The target is the gammaproteobacterial tRNA-5-carboxymethylaminomethyl-2-thiouridine(34) synthesis protein MnmG, possibly a single domain of it.

Target sequence: MQAKYHGYIERQQEEIERQQRNEHKHLPADLNYQQVRGLSAEVCEKLAATRPETIGQAARIPGMTPAAVSLLLVYLKKAGQARQSA

Starting nanobody, numbered sequentially along the chain: QVQLVETGGGLVQPGGSLRLSCAASGFNFSSADAGWARQVPGKGLEWVSYILFDGFTFYQDSVKGRFTISRDNAKSTVYLQMNSLKPEDTAVYYCATWIVDEKDGVPYESWGQGTQVTVSS

This is the structural model for those sequences.
Amino acid sequence: MQAKYHGYIERQQEEIERQQRNEHKHLPADLNYQQVRGLSAEVCEKLAATRPETIGQAARIPGMTPAAVSLLLVYLKKAGQARQSA
Amino acid sequence: QVQLVETGGGLVQPGGSLRLSCAASGFNFSSADAGWARQVPGKGLEWVSYILFDGFTFYQDSVKGRFTISRDNAKSTVYLQMNSLKPEDTAVYYCATWIVDEKDGVPYESWGQGTQVTVSS
């Protein structure tokens, strides 16, 4: 039991650290959401109105879907190869 | 033929644990996103947790710290470890997988049949 409980705590800590890195994944302030292909017009409107600073903020917008978050990450990976987050 | 098979549901006492598994076949699982949604009695379908192709994870606030999503691409399986279960976690839990494509949006999406989780004394 204690070894299982200890391993669980360590796994929790790794997940928290991973989530913190995702929370800091930056969305450029000048991002044109219409350039993120595959996003619906509704999702683009929500993103443009909210202007989230990070992917974590975007994921919490009411009506945001996991597929839309995934499309943003695909776009950022392409843009990140040409531009690094500070 | 794409198939998603959920296992691991059941009846458990408050404070207990369950581990849900979803075995996927018929597509390239390692390129897909995966997640768990639940149908709580009297409520609509809600996303519980998801793990995207690049490792991004999401947890709804009510399960954060209690649930852990993980994936094993070699076994084409996504898991939801559910600890410290509460009666309000009682629901049918559905596995879902999808592939996104910036040209076509979501060209693939599949859902499992659901597995019942009941948390009661």
């Amino acid at each position: 039991m204690q070894a299982k409980y200890h391993g669980y705590i360590e796994r929790q800590q790794e997940e928290i650290e991973r989530q913190q890195r995702n929370e800091h994944k930056h969305l450029p302030a000048d991002l044109n959401y219409q350039q993120v292909r595959g996003l619906s017009a509704e999702v683009c409107e929500k993103l443009a109105a909210t202007r989230p600073e990070t992917i974590g903020q975007a994921a919490r917008i009411p009506g945001m879907t996991p597929a839309a978050v995934s499309l943003l990450l695909v776009y950022l990976k392409k843009a990140g190869q040409a531009r690094q987050s500070a | 033929q794409v198939q998603l098979v959920e296992t691991g549901g059941g009846l458990v006492q408050p404070g207990g644990s369950l581990r849900l598994s979803c075995a996927a076949s018929g597509f390239n699982f390692s390129s897909a996103d995966a997640g768990w949604a639940r149908q709580v009695p009297g409520k609509g379908l809600e996303w519980v947790s998801y793990i995207l192709f690049d490792g991004f994870t999401f947890y709804q606030d009510s399960v954060k710290g209690r649930f852990t999503i993980s994936r094993d691409n070699a076994k084409s399986t996504v898991y939801l470890q559910m600890n410290s279960l509460k009666p309000e976690d009682t629901a049918v839990y559905y596995c879902a997988t999808w592939i996104v494509d910036e040209k076509d949006g979501v060209p693939y999406e599949s859902w499992g049949q659901g597995t019942q989780v009941t948390v009661s004394s």

All structures and effects on binding described here were predicted by computation, and none was measured in a laboratory.

The first candidate carried T57I in CDR2 of the binder, where threonine only grazed the target's N22. It ranked higher than the starting design and became the reference. Isoleucine made the same faint contact, so the interface did not explain the gain. Both residues branch close to the backbone, but isoleucine replaces the hydroxyl with hydrocarbon, which may have suited the local surroundings better.

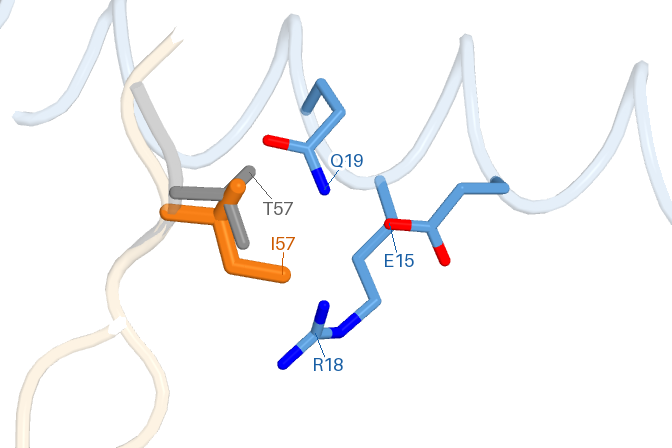
T57I near the target's E15, R18 and Q19, with the old side chain in gray, the new one in orange and target residues in blue. Dashes in these pictures mark polar contacts in a single prediction; a bond that most other predictions lack is treated as absent in the text.

L52K+D54E changed two more CDR2 residues. L52 lay against the target's V69 and S70, while D54 brushed its L73. This candidate ranked far lower, and no reliable binding pose emerged. Putting a charged lysine against a valine on the target's helix was the more obvious liability, although the longer acid at 54 could have contributed.

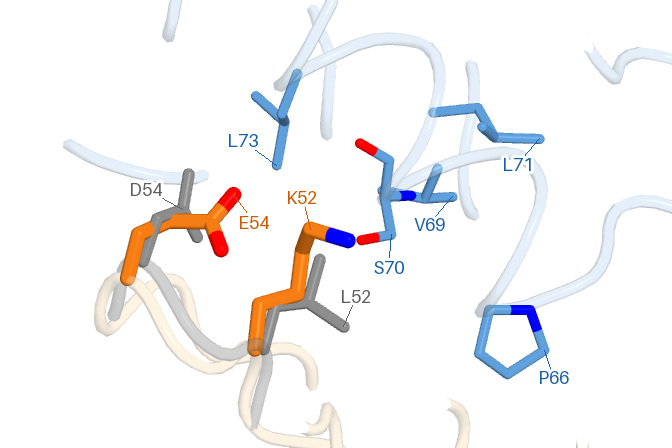
L52K+D54E, laid onto the earlier design's pose, with the target's P66, V69, S70, L71 and L73.

Y50H replaced a CDR2 tyrosine that rested on the target's P66. The result ranked lower. Histidine still reached P66, and the backbone of binder G55 gained a hydrogen bond to target N22. However, binder Y59 lost its backbone hydrogen bond to target R60, and binder V100 left target A67. Aromatic faces stack well on proline, and the smaller, more polar ring probably seated the binder less well.

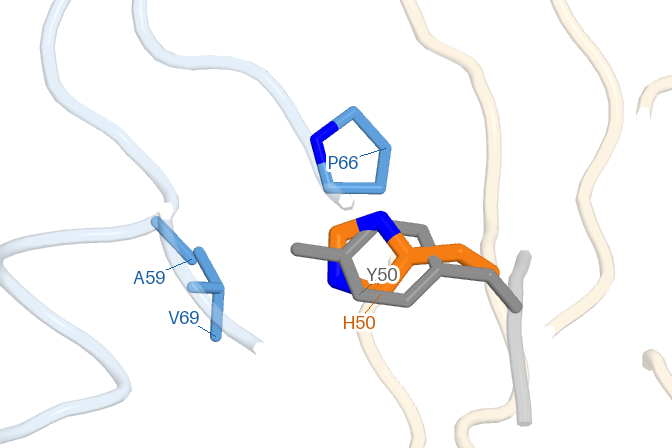
Y50H beside the target's A59, P66 and V69.

F56V altered a CDR2 phenylalanine that spanned the target's N22, I55, V69 and L73. The candidate fell far below the reference, and its position on the target became uncertain. Valine is hydrophobic too, but it was probably too short to bridge residues contributed by several helices.

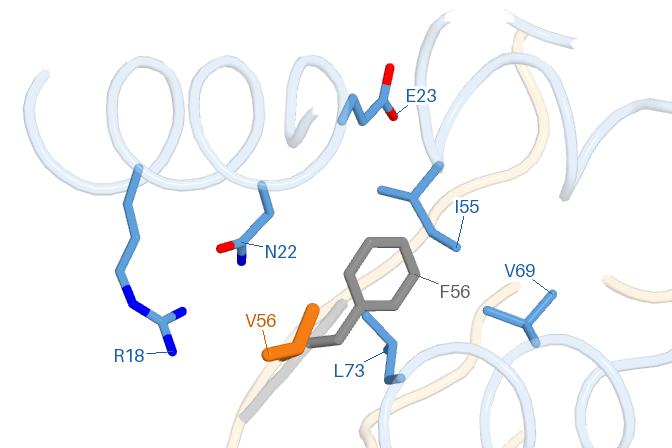
F56V, laid onto the earlier design's pose, among the target's R18, N22, E23, I55, V69 and L73.

I57S+D101S involved two lightly engaged residues, with I57 skimming the target's N22 and D101, in CDR3, skimming its L71. Together the mutations lowered the ranking. S57 made slight contact with target E23, and S101 remained at the edge of L71. These small differences offered little explanation, though giving up the isoleucine that had helped earlier was a plausible cause.

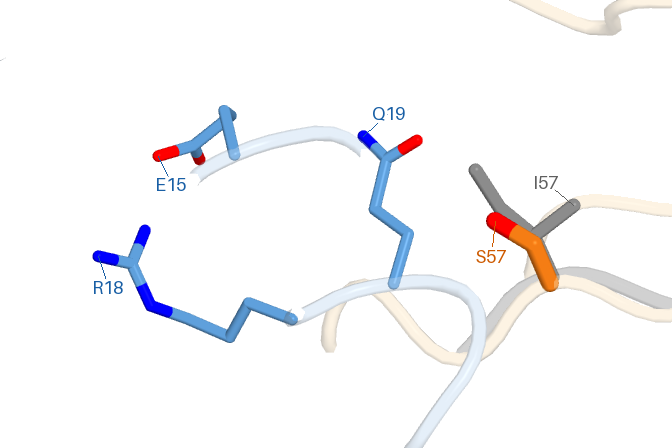
I57S with the target's E15, R18 and Q19.

G105F put a ring on a CDR3 glycine that had only fleeting contact with the target's G38 and L71. It ranked lower than the reference. F105 settled against G38 and binder P107 reached target A67, but binder E102 stopped packing against target K78. Glycine permits backbone shapes that other residues resist, so the new contacts may have come at the cost of a rearranged loop.

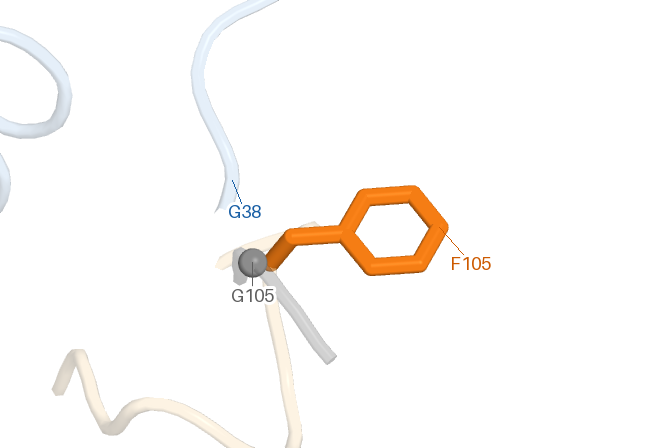
G105F next to the target's G38.

L52V+V100E shortened the leucine lying on target V69 and S70 and changed a CDR3 valine that sat against target A67, S70 and L71. A far lower ranking followed, with no dependable pose. Valine may have left a gap at 52, and glutamate brought a charge to a largely nonpolar surface. Either could have been enough.

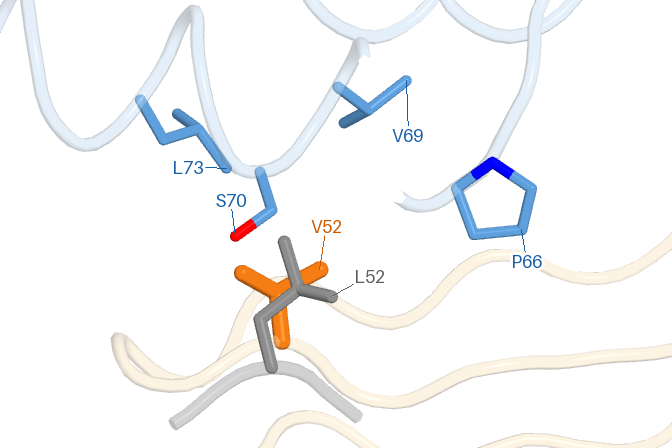
L52V with the target's P66, V69, S70 and L73.

F56L returned to the phenylalanine covering target N22, I55, V69 and L73. This candidate ranked far lower and could not be placed with confidence. Leucine is longer than valine, yet it fared similarly, suggesting that the site needed the breadth of an aromatic ring as well as a hydrophobic surface.

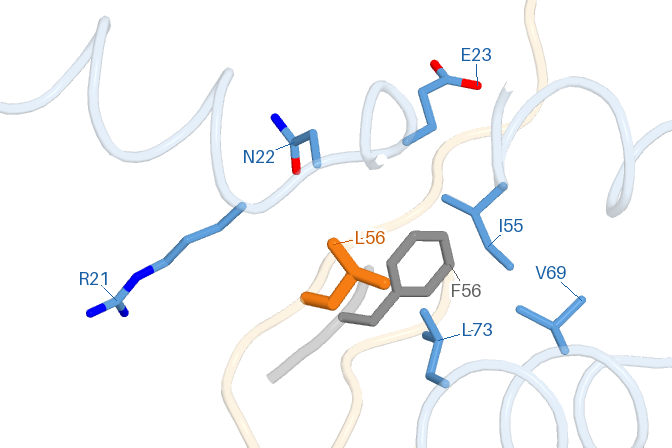
F56L among the target's R21, N22, E23, I55, V69 and L73.

L52S changed, on its own, the leucine that covered target V69 and S70. The ranking dropped far below that of the reference. Serine held no consistent contact, the binder shifted, and its neighboring F53 came away from target V74. With no second mutation involved, this pointed to L52 as an anchor whose nonpolar bulk helped position CDR2.

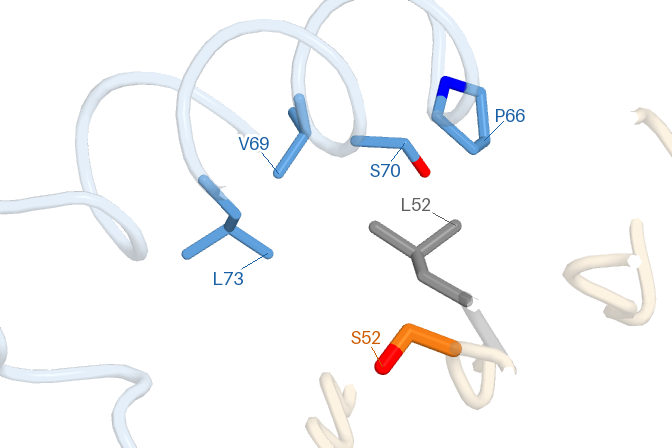
L52S facing the target's P66, V69, S70 and L73.

F56W+G105Y enlarged both the ring on target N22, I55, V69 and L73 and the glycine near target G38 and L71. The pair ranked lower. W56 kept those partners, added the target's G56 and A59, and hydrogen-bonded to the backbone of N22. Y105 lay against target R37 and G38 and hydrogen-bonded to R37, while binder P107 again reached target A67. A richer set of contacts thus did not mean stronger predicted binding. Since G105F had hurt by itself, losing the glycine may have been responsible, leaving the effect of tryptophan unresolved.

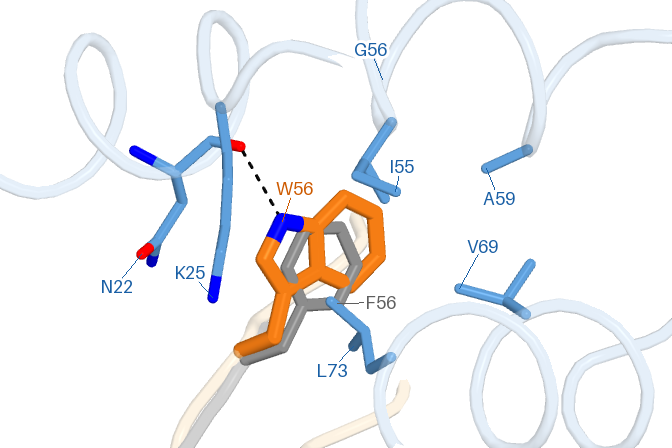
F56W with the target's N22, K25, I55, G56, A59, V69 and L73.

D54N+F58L removed the charge from an aspartate at the fringe of target L73 and trimmed a CDR2 ring lying on target A59 and R60. This candidate ranked higher and became the reference, with T57I retained. N54 lightly touched the target's N22, K25 and L73, and L58 kept the old ring's partners. Binder F53 took over contact with L73 from F56, and the backbone of I57 formed a hydrogen bond to target Q19. Meanwhile, target R60 lost its hydrogen bond from binder Y59 and its salt bridge with binder D61. CDR2 seemed to have settled into a better fit, but neither mutation could be credited separately.

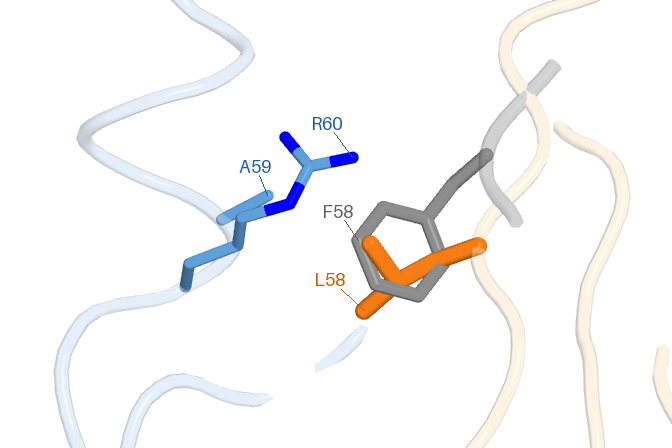
F58L beside the target's A59 and R60.

Y50S+V106L took the ring off target P66 and lengthened a CDR3 valine that scarcely reached target A67 and L71. It ranked far lower, without a trustworthy pose. Histidine had already been a poorer residue at 50, so removing the ring altogether was the likelier cause, though V106L was not tested alone.

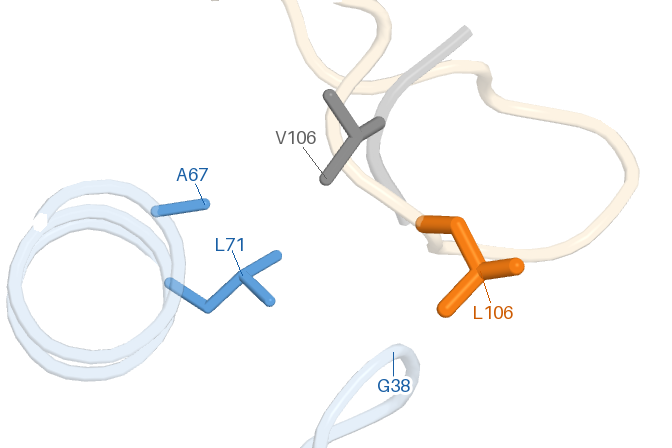
V106L, laid onto the earlier design's pose, near the target's G38, A67 and L71.

D33S+V106P+Y108S combined a change in CDR1 with two in CDR3. D33 hydrogen-bonded to target S70, V106 grazed target A67 and L71, and Y108 had no regular partner on the target. The combination ranked lower. S33 only brushed S70, and neither P106 nor S108 held a contact. Binder F53 and W98 now engaged S70 and P107 reached A67, but the backbone bond from I57 to target Q19 disappeared. The weakened polar contacts, or a loop stiffened by proline, might have accounted for the decline.

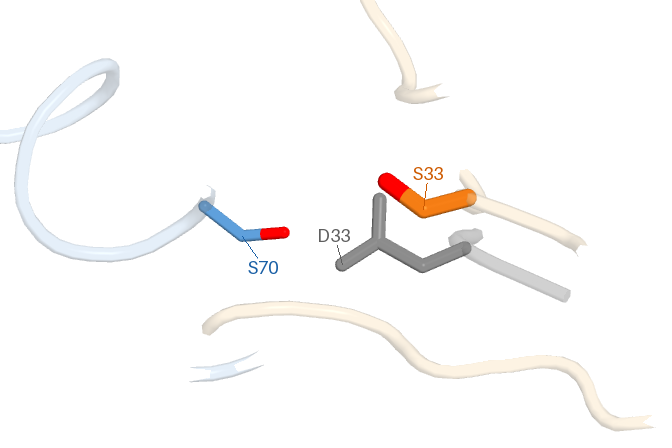
D33S next to the target's S70.

W98Q replaced a CDR3 tryptophan that lay over the target's P66 and A67. The candidate ranked far lower, and the model found no convincing pose. In this setting, a flexible polar side chain apparently could not make up for the broad nonpolar face of the indole ring.

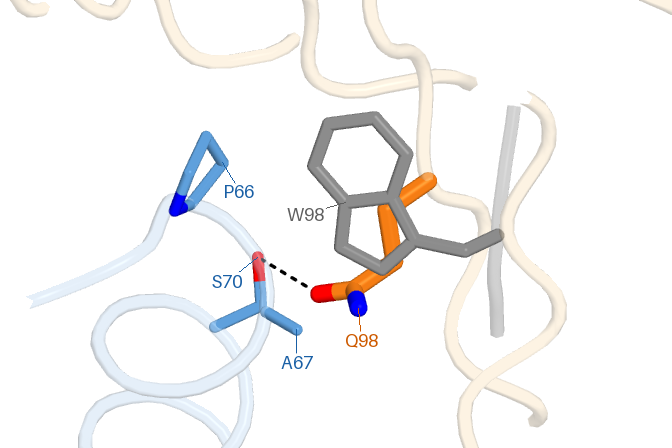
W98Q with the target's P66, A67 and S70.

In I57K+E102P+V106G, the mutated residues were I57, whose backbone bonded to target Q19, E102, which packed against target K78 and formed a salt bridge with it, and V106, on the margin of target A67 and L71. This set ranked far lower and left the pose unresolved. Proline removed the acid from the salt bridge and, together with the new glycine, may have reshaped CDR3. The lysine's share of the damage could not be separated.

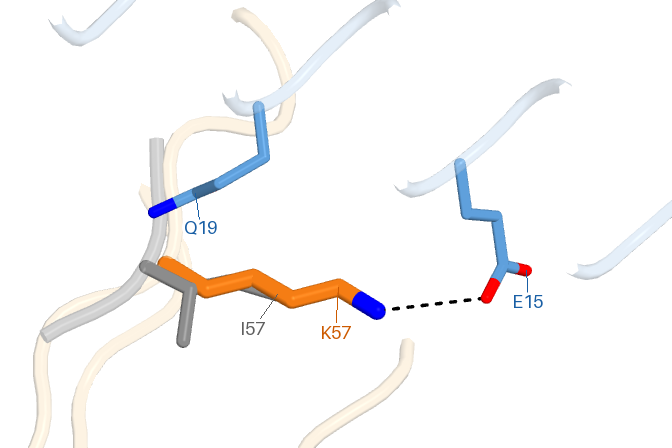
I57K near the target's E15 and Q19.

I57Y+V100N changed the isoleucine whose backbone held target Q19 and the valine now resting on target S70, L71 and V74. The candidate came out lower than the reference. Y57 kept the backbone bond and also packed against Q19. N100 hydrogen-bonded to S70 but gave up the valine's packing, and binder E102 lost its hold on target K78, salt bridge included. The new hydrogen bond probably did not repay those losses in CDR3.

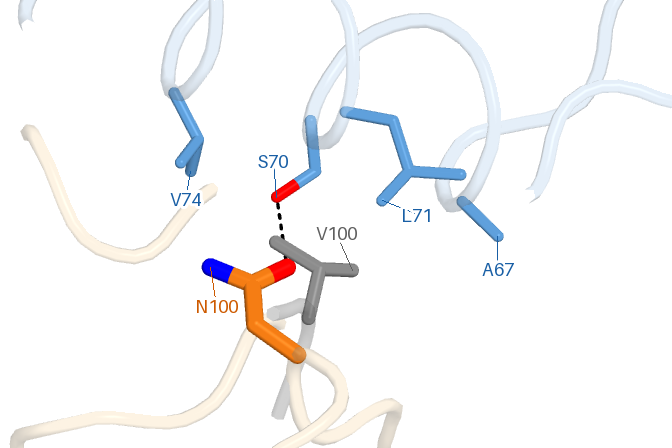
V100N with the target's A67, S70, L71 and V74.

D33S+W98Q+V106I brought together mutations at the aspartate bonded to target S70, the tryptophan over target P66 and A67, and the valine just within reach of target A67 and L71. It ranked higher, and all three were carried forward in the new reference. S33 and Q98 both hydrogen-bonded to S70, and Q98 also packed on A67 and bonded to its backbone. I106 merely grazed target R37.

CDR2 adjusted as well. N54 bonded to target N22, F56 traded target A59 for Q19, and L58 moved from target R60 to P66. The binder's framework K64 also no longer sat close to the like-charged R60. W98Q had been very damaging alone, and D33S had belonged to a lower-ranking set, so the benefit evidently depended on the combination. Perhaps the smaller serine let glutamine reach S70 while L58 covered the proline that tryptophan had vacated.

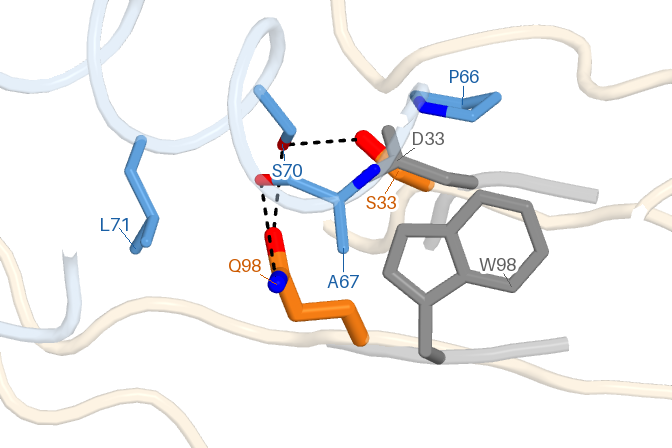
W98Q and D33S around the target's P66, A67, S70 and L71.

F53W+F56Y+V100S altered three packing residues. F53 lay on target L73 and V74, F56 on target Q19, N22, E23, I55 and V69, and V100 on target L71 and V74. The ranking was essentially unchanged, and the reference stayed in place. W53 extended to target K77, Y56 kept its partners and added a hydrogen bond to E23, and binder P107 reached target R37. S100 retained V74 but lost L71. Gains at the rings may have offset that loss, or each mutation may simply have mattered little.

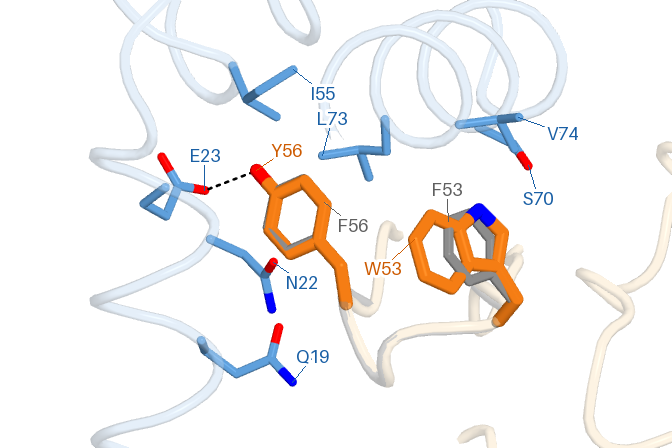
F56Y and F53W with the target's Q19, N22, E23, I55, S70, L73 and V74.

I57T restored the starting residue at a position whose backbone bonded to target Q19. It ranked far lower and was not kept. Threonine preserved that bond and even added another to Q19, so the contacts did not account for the drop. Isoleucine had now outranked threonine in two different backgrounds, perhaps because it supported the shape of CDR2 better.

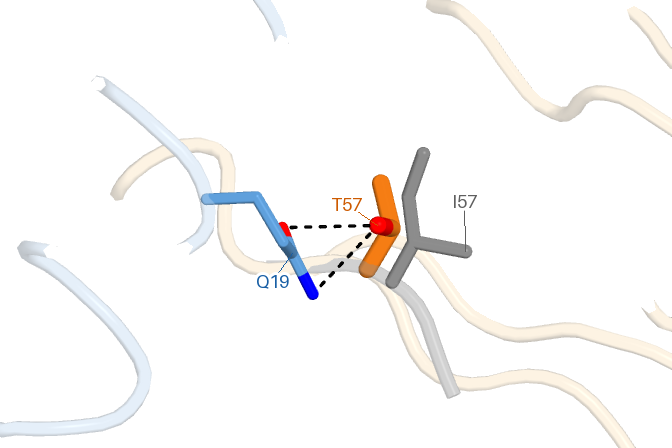
I57T beside the target's Q19.

The best design overall was the reference established by D33S+W98Q+V106I, which also carried T57I and D54N+F58L. It ranked far higher than the starting nanobody, and its interface was predicted with confidence.

Final sequence: QVQLVETGGGLVQPGGSLRLSCAASGFNFSSASAGWARQVPGKGLEWVSYILFNGFILYQDSVKGRFTISRDNAKSTVYLQMNSLKPEDTAVYYCATQIVDEKDGIPYESWGQGTQVTVSS

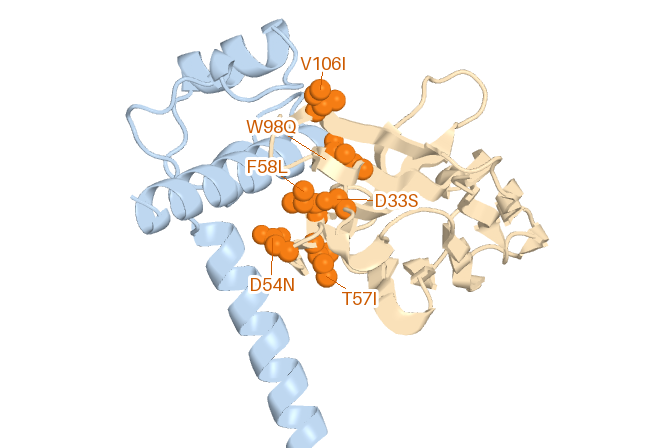
The whole final complex, with the target in pale blue, the binder in pale orange and the side chains that differ from the start as orange spheres.

The predictions favored a binder that covered the target's helical face from P66 to V74 with nonpolar side chains. Binder W47 and Y50 rested on P66, L52 on V69 and S70, L58 on P66 and V69, F53 on L73 and V74, and V100 on L71 and V74. Tyrosine at 50 and leucine at 52 outranked every alternative tried. Position 56 appeared to need an aromatic ring to span target Q19, N22, E23, I55 and V69, with tyrosine tolerated in one combination. Position 57 favored isoleucine, although its hydrogen bond to Q19 came from the backbone.

Around that core, the models favored neutral polar side chains, with S33 and Q98 together at target S70 and N54 at target N22. In CDR3, an acid at 102 paired with a target lysine, K77 in the final design and K78 earlier. The backbones of binder K103 and D104 bonded to target K78 and R37, respectively, and P107 rested on target G38 and L71.

The predictions argued against shrinking the side chains at 50, 52 or 56, replacing G105 with a ring, or introducing Q98 without its accompanying mutations. Candidates that put a charge at 52 or 100 also ranked far lower, though each carried a second mutation. Extra contacts or hydrogen bonds were not enough to improve predicted binding, and the value of a mutation could depend heavily on the others made with it.